Scientist: Which surface of integration host factor subunit alpha, from Hyphomicrobiales, does this 93-residue minibinder cover?

Target: MTRASLREAVYSCCPTLSRAEARQILDATFEEISEALVRGESVKLRSFGSFNVRAKRERIGRNPKTGVEAPICSRKVLTFKASPVLIAQVNGLPIEHLEEAD

Starting binder: HEEIFKKALEAFVEEYKDEYEEFKKAPSPEDIPEVLLELLKKLDGKPPVKSVKIKIGDDEITIEFEYDENVSEKQIVAMVKASLFLAYFLKNQ

Colleague: It covers a largely hydrophobic face built from helices and strands. The binder's first and fourth helices lie against it, while its second strand pairs with a target strand. All structures and binding effects here are predicted rather than measured.

Scientist: What happens if we mutate the binder's Glu64 to Val, Phe65 to Gln and Ser83 to Arg?

Colleague: That variant ranks far worse than its parent, the best design so far. Glu64 formed a salt bridge with target Arg54, Phe65 lay against target Leu78, and Ser83 against target Phe51 and Phe80. No reliable complex emerges, so I can only infer that lost contacts or a buried arginine hurt.

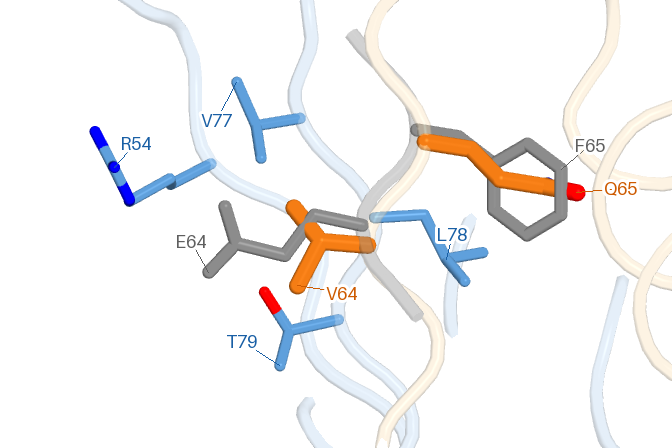
Glu64 to Val and Phe65 to Gln near target Arg54 and Leu78, with old side chains gray, new ones orange and target residues blue. The close-ups each come from a single predicted structure, whose polar contacts are dashed; a bond that most other predictions lack is treated as absent in the text.

Scientist: And Asp58 to Lys with Glu69 to Ala?

Colleague: This variant is predicted to bind better and becomes the parent. Both sit in loops: position 58 still only grazes the target, and 69 keeps its backbone hydrogen bond to target Ser74. Binder Val80 gains contact with target Phe30, but the contacts don't clearly explain the improvement.

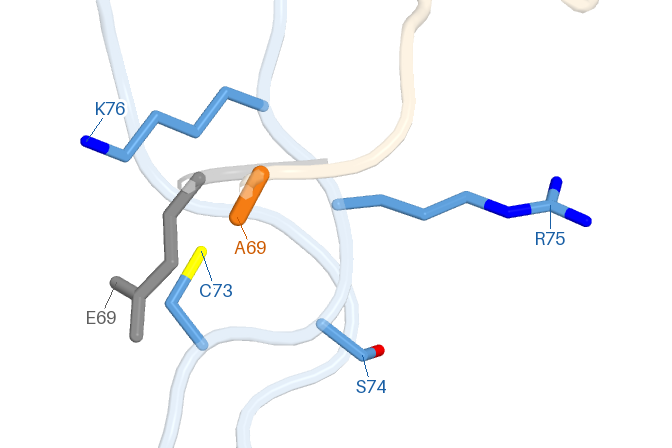
Glu69 to Ala beside target Ser74 and Lys76.

Scientist: What about Glu14 to Arg, Glu60 to Met and Ile61 to Trp?

Colleague: Together they rank far worse. Positions 14 and 60 have little contact before or after. Trp61 keeps the strand pairing but trades target Ile87 for Phe80, suggesting that its bulky ring fits poorly where isoleucine sat.

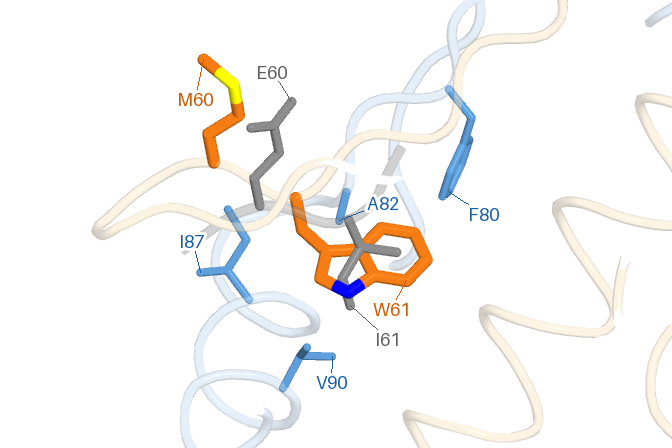
Ile61 to Trp and Glu60 to Met near target Phe80, Ala82 and Ile87.

Scientist: Lys81 to Arg and Leu84 to Ala?

Colleague: The ranking is about the same, so the parent stays. Both fourth-helix positions still touch target Phe30. Ala84 loses target Leu45 and Phe51 but meets Phe48, which may compensate.

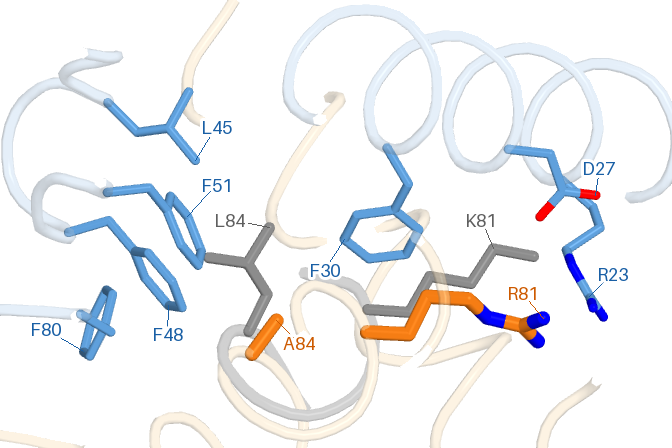
Leu84 to Ala and Lys81 to Arg around target Phe30, Phe48 and Phe51.

Scientist: How do Leu9 to Arg, Glu15 to Gln and Ser83 to Ile fare?

Colleague: The variant is predicted to bind worse. In the first helix, position 9 loses target Phe48, and 15 loses its salt bridge to target Arg23. Ile83 adds target Leu78, but binder Phe65 and Met79 stop packing there, so the losses plausibly outweigh the gains.

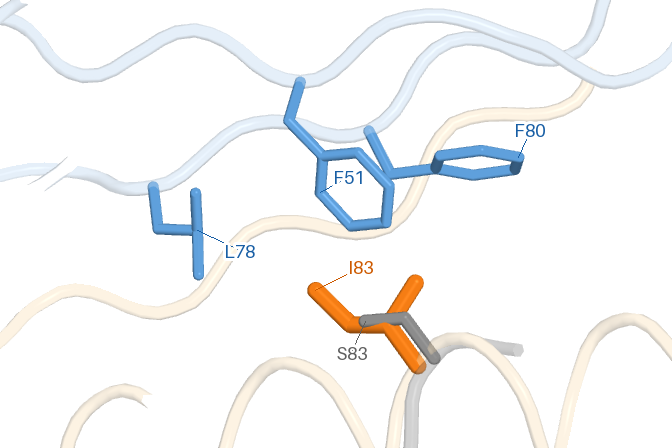
Ser83 to Ile among target Phe51, Leu78 and Phe80.

Scientist: Lys6 to Ser, Ala8 to Leu and Val77 to Arg?

Colleague: This set ranks better, and all three carry forward into the new parent. Ser6 largely releases target Phe48, while Leu8 reaches beyond target Leu26 to Ala22 and Ile25. Arg77 lies along target Phe30, Glu31 and Ser34, and binder Glu73 gains a hydrogen bond to that serine. Fuller coverage of the target helix probably helps, though no mutation is isolated.

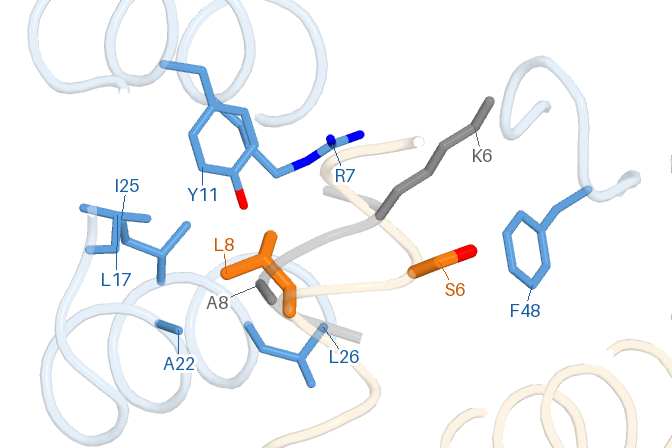
Ala8 to Leu and Lys6 to Ser near target Ala22, Ile25, Leu26 and Phe48.

Scientist: What of Phe5 to Leu, Ala11 to Leu and Lys81 to Gln?

Colleague: Predicted binding hardly changes. Leu5 loses target Leu26, while Leu11 gains target Arg19 and Ala22. Gln81 keeps target Phe30 and removes a positive charge near target Arg23. These effects may cancel, or each may be small.

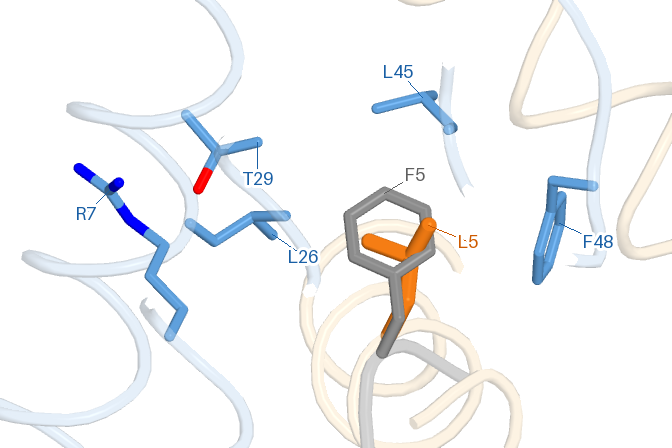
Phe5 to Leu near target Leu26, Leu45 and Phe48.

Scientist: Glu38 to Lys, Ile56 to Met and Glu73 to Leu?

Colleague: They rank about level with the parent. Positions 38 and 56 make no lasting target contact. Leu73 gives up the hydrogen bond to target Ser34 but also removes a negative charge beside target Glu35, possibly an even trade.

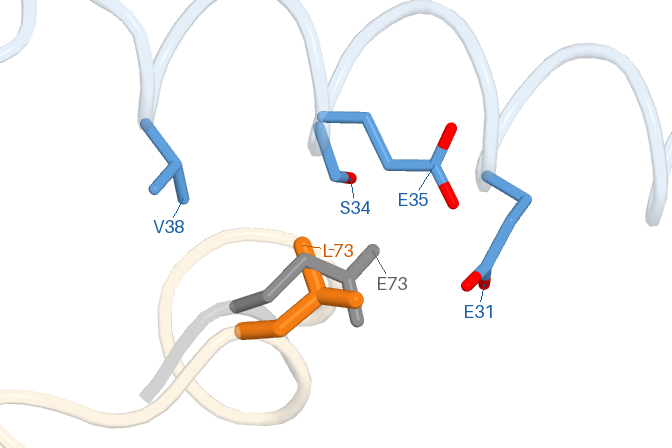
Glu73 to Leu beside target Ser34 and Glu35.

Scientist: And Thr62 to Val with Ile76 to Val?

Colleague: The ranking barely moves. Val62 touches target Lys81 as threonine did, and Val76 keeps target Ser34 and Leu37 while adding Val38. These similarly branched side chains seem interchangeable here.

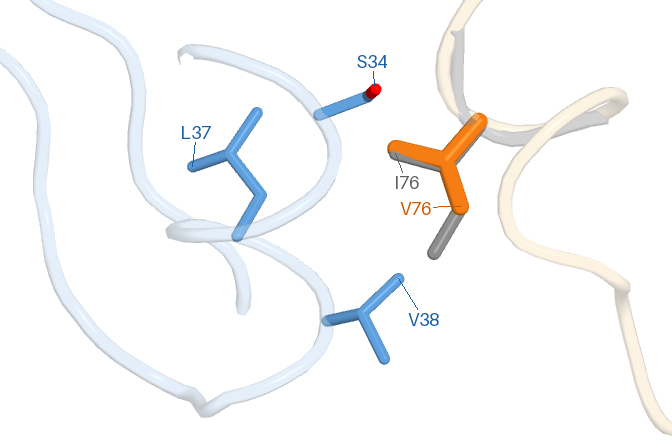
Ile76 to Val against target Ser34, Leu37 and Val38.

Scientist: How about Ile76 to Tyr and Arg77 to His?

Colleague: That pair ranks worse. Tyr76 reaches the same target residues as valine did, but His77 loses target Phe30. Binder Leu9 also loses that ring, and binder Glu73 its hydrogen bond to target Ser34. The new rings may disturb how the helices sit together.

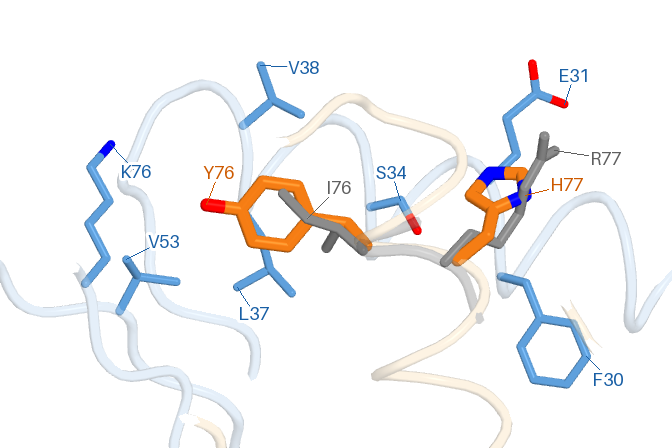
Ile76 to Tyr and Arg77 to His near target Phe30, Ser34 and Leu37.

Scientist: What do Ala11 to Leu and Lys81 to Gln do by themselves?

Colleague: They leave predicted binding about the same. Again Leu11 gains target Arg19 and Ala22, while binder Leu9 loses target Leu26 and binder Phe12 loses target Arg23. Since the outcome was similar with Leu5 included, that mutation appears tolerated in this setting.

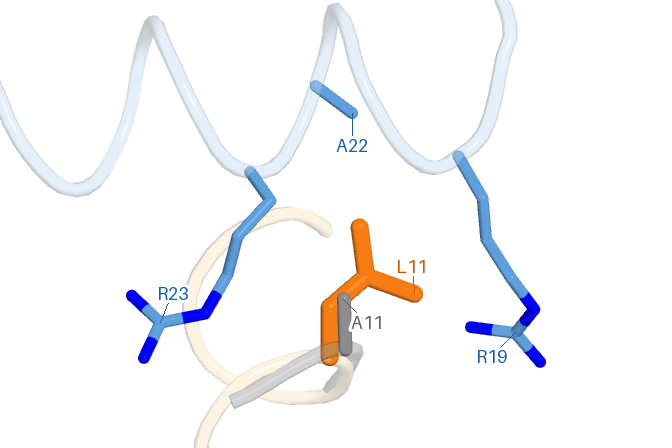
Ala11 to Leu beside target Arg19, Ala22 and Arg23.

Scientist: Glu14 to Arg with Lys81 to Phe?

Colleague: This variant is predicted to bind worse. In this parent Glu14 forms a salt bridge with target Arg19, which arginine loses and might repel. Phe81 retains target Phe30, but binder Leu9 loses both that ring and target Leu26. Either mutation could be responsible.

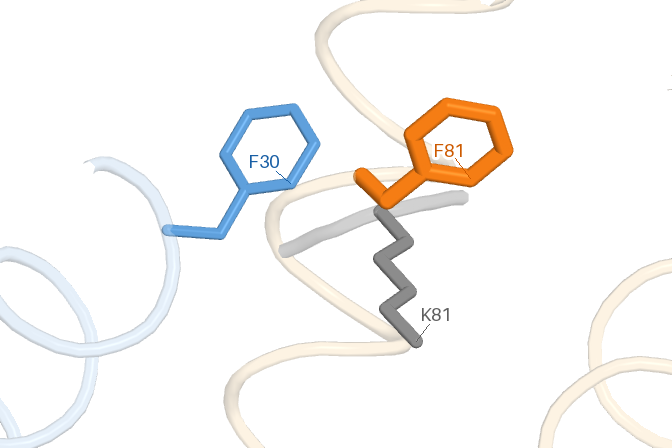
Lys81 to Phe against target Phe30.

Scientist: What about Phe5 to Gln and Lys91 to Thr?

Colleague: The result ranks far worse. Gln5 exchanges hydrophobic contact with target Leu26, Leu45 and Phe48 for a hydrogen bond to the backbone of target Arg46. The shorter Thr91 only skims target Leu86 and Gln89, where lysine rested. I suspect that uncovering the hydrophobic patch is costly, although the two effects aren't separated.

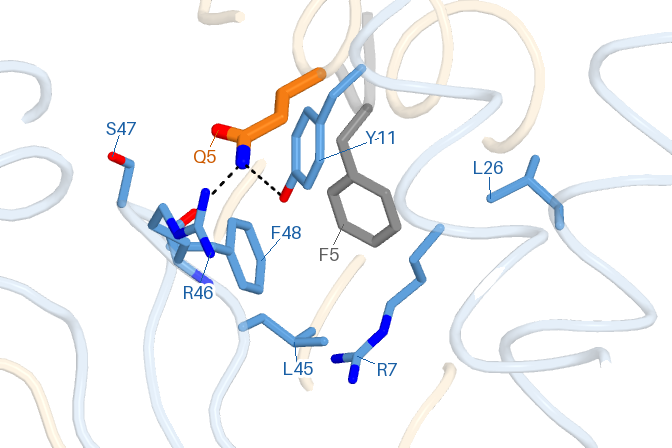
Phe5 to Gln near target Leu26, Leu45, Arg46 and Phe48.

Scientist: Leu9 to Met, Glu14 to Tyr and Phe65 to Ile?

Colleague: That variant roughly ties with the parent. Met9 keeps target Leu26 and Phe30 but loses Phe48. Tyr14 leans on target Arg19 in place of the salt bridge, so that bridge seems replaceable. Ile65 preserves the backbone pairing with target Leu78.

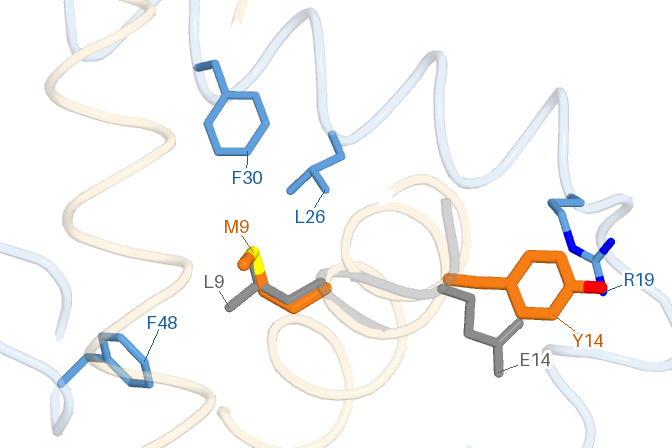
Leu9 to Met and Glu14 to Tyr near target Arg19, Leu26 and Phe30.

Scientist: And Asp59 to Tyr, Lys91 to Met and Asn92 to His?

Colleague: No real change is predicted. Positions 59 and 92 still have little or no target contact. Met91 keeps target Leu86 and Gln89 and adds Phe48, suggesting that length matters more here than charge.

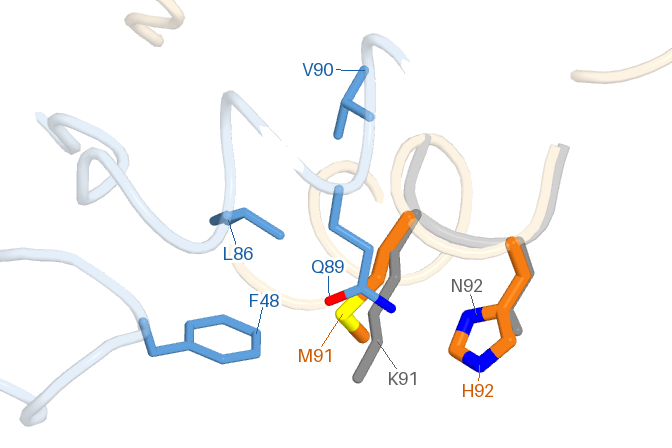
Lys91 to Met and Asn92 to His near target Phe48, Leu86 and Gln89.

Scientist: Phe5 to Leu with Arg77 to Phe?

Colleague: This one ranks worse. Leu5 again loses target Leu26. Phe77 keeps arginine's neighbors, but binder Glu73 loses target Ser34 and sits near the like charge of target Glu31. Because Leu5 was tolerated earlier, suspicion falls on removing a positive charge beside this acidic patch.

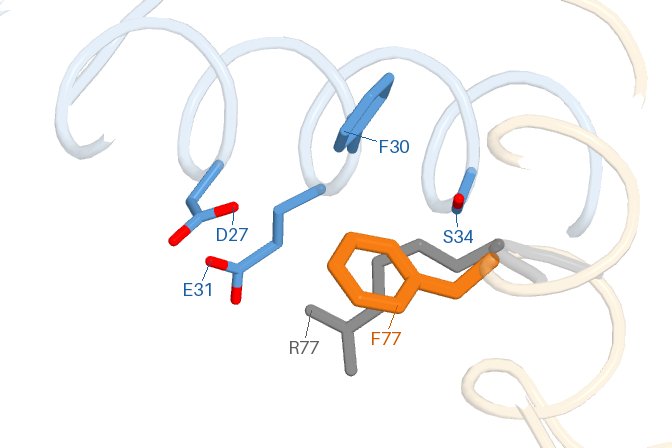
Arg77 to Phe beside target Phe30, Glu31 and Ser34.

Scientist: How do Phe12 to Ile and Glu73 to Asp fare?

Colleague: The variant is predicted to bind far worse. Ile12 keeps target Arg23 and Leu26 but loses Phe30. Asp73 loses target Ser34 and Glu35, retaining only Val38. Leu73 gave up the same hydrogen bond without evident cost, which points toward the missing ring at 12, though aspartate may contribute.

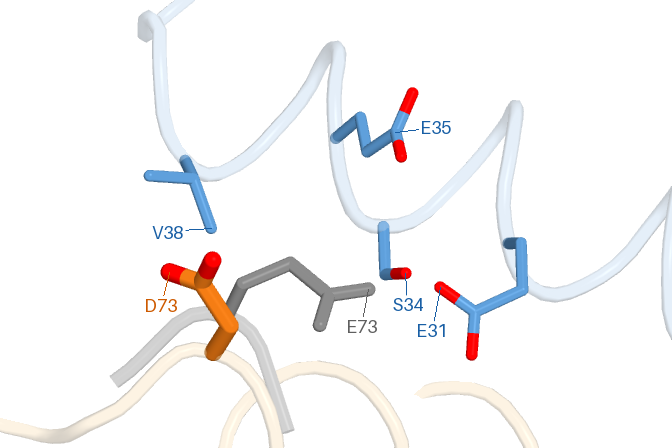
Glu73 to Asp near target Ser34, Glu35 and Val38.

Scientist: Which design comes out best overall?

Colleague: The one carrying Lys6 to Ser, Ala8 to Leu, Asp58 to Lys, Glu69 to Ala and Val77 to Arg. It is predicted to bind better than the start, with a confidently modelled interface.

Final binder: HEEIFSKLLEAFVEEYKDEYEEFKKAPSPEDIPEVLLELLKKLDGKPPVKSVKIKIGKDEITIEFEYDANVSEKQIRAMVKASLFLAYFLKNQ

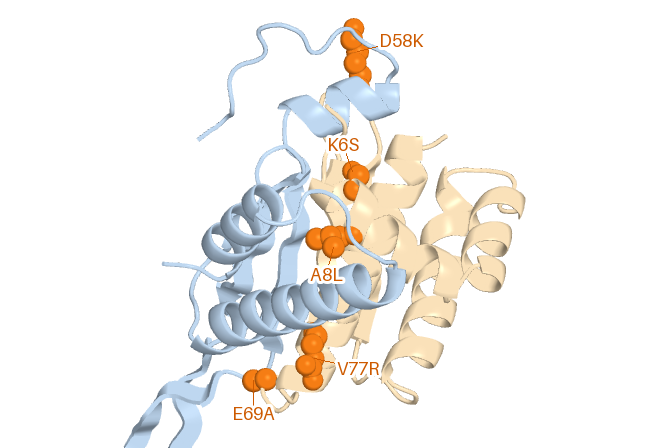
The final complex, with the target pale blue, the binder pale orange and side chains that differ from the start as orange spheres.

Scientist: So what does this target want from a binder?

Colleague: The predictions favor hydrophobic side chains at binder positions 5, 8, 9 and 12, covering target Leu26, Phe30 and Phe48, with leucine at 8 and phenylalanine at 12. They keep a binder strand from 61 to 67 paired with the target's backbone, with isoleucine at 61 and glutamates at 64 and 66 facing basic target residues. Binder Glu14 and Glu15 likewise suit target Arg19 and Arg23.

On the binder's fourth helix, they favor a branched aliphatic residue at 76, arginine at 77, a small residue at 83 and a long side chain at 91. With the caveat that mutations came in groups, they argue against polar residues at 5 or 9, arginine at 14, bulk at 83, aspartate at 73, and aromatic rings at 61, 76, 77 or 81.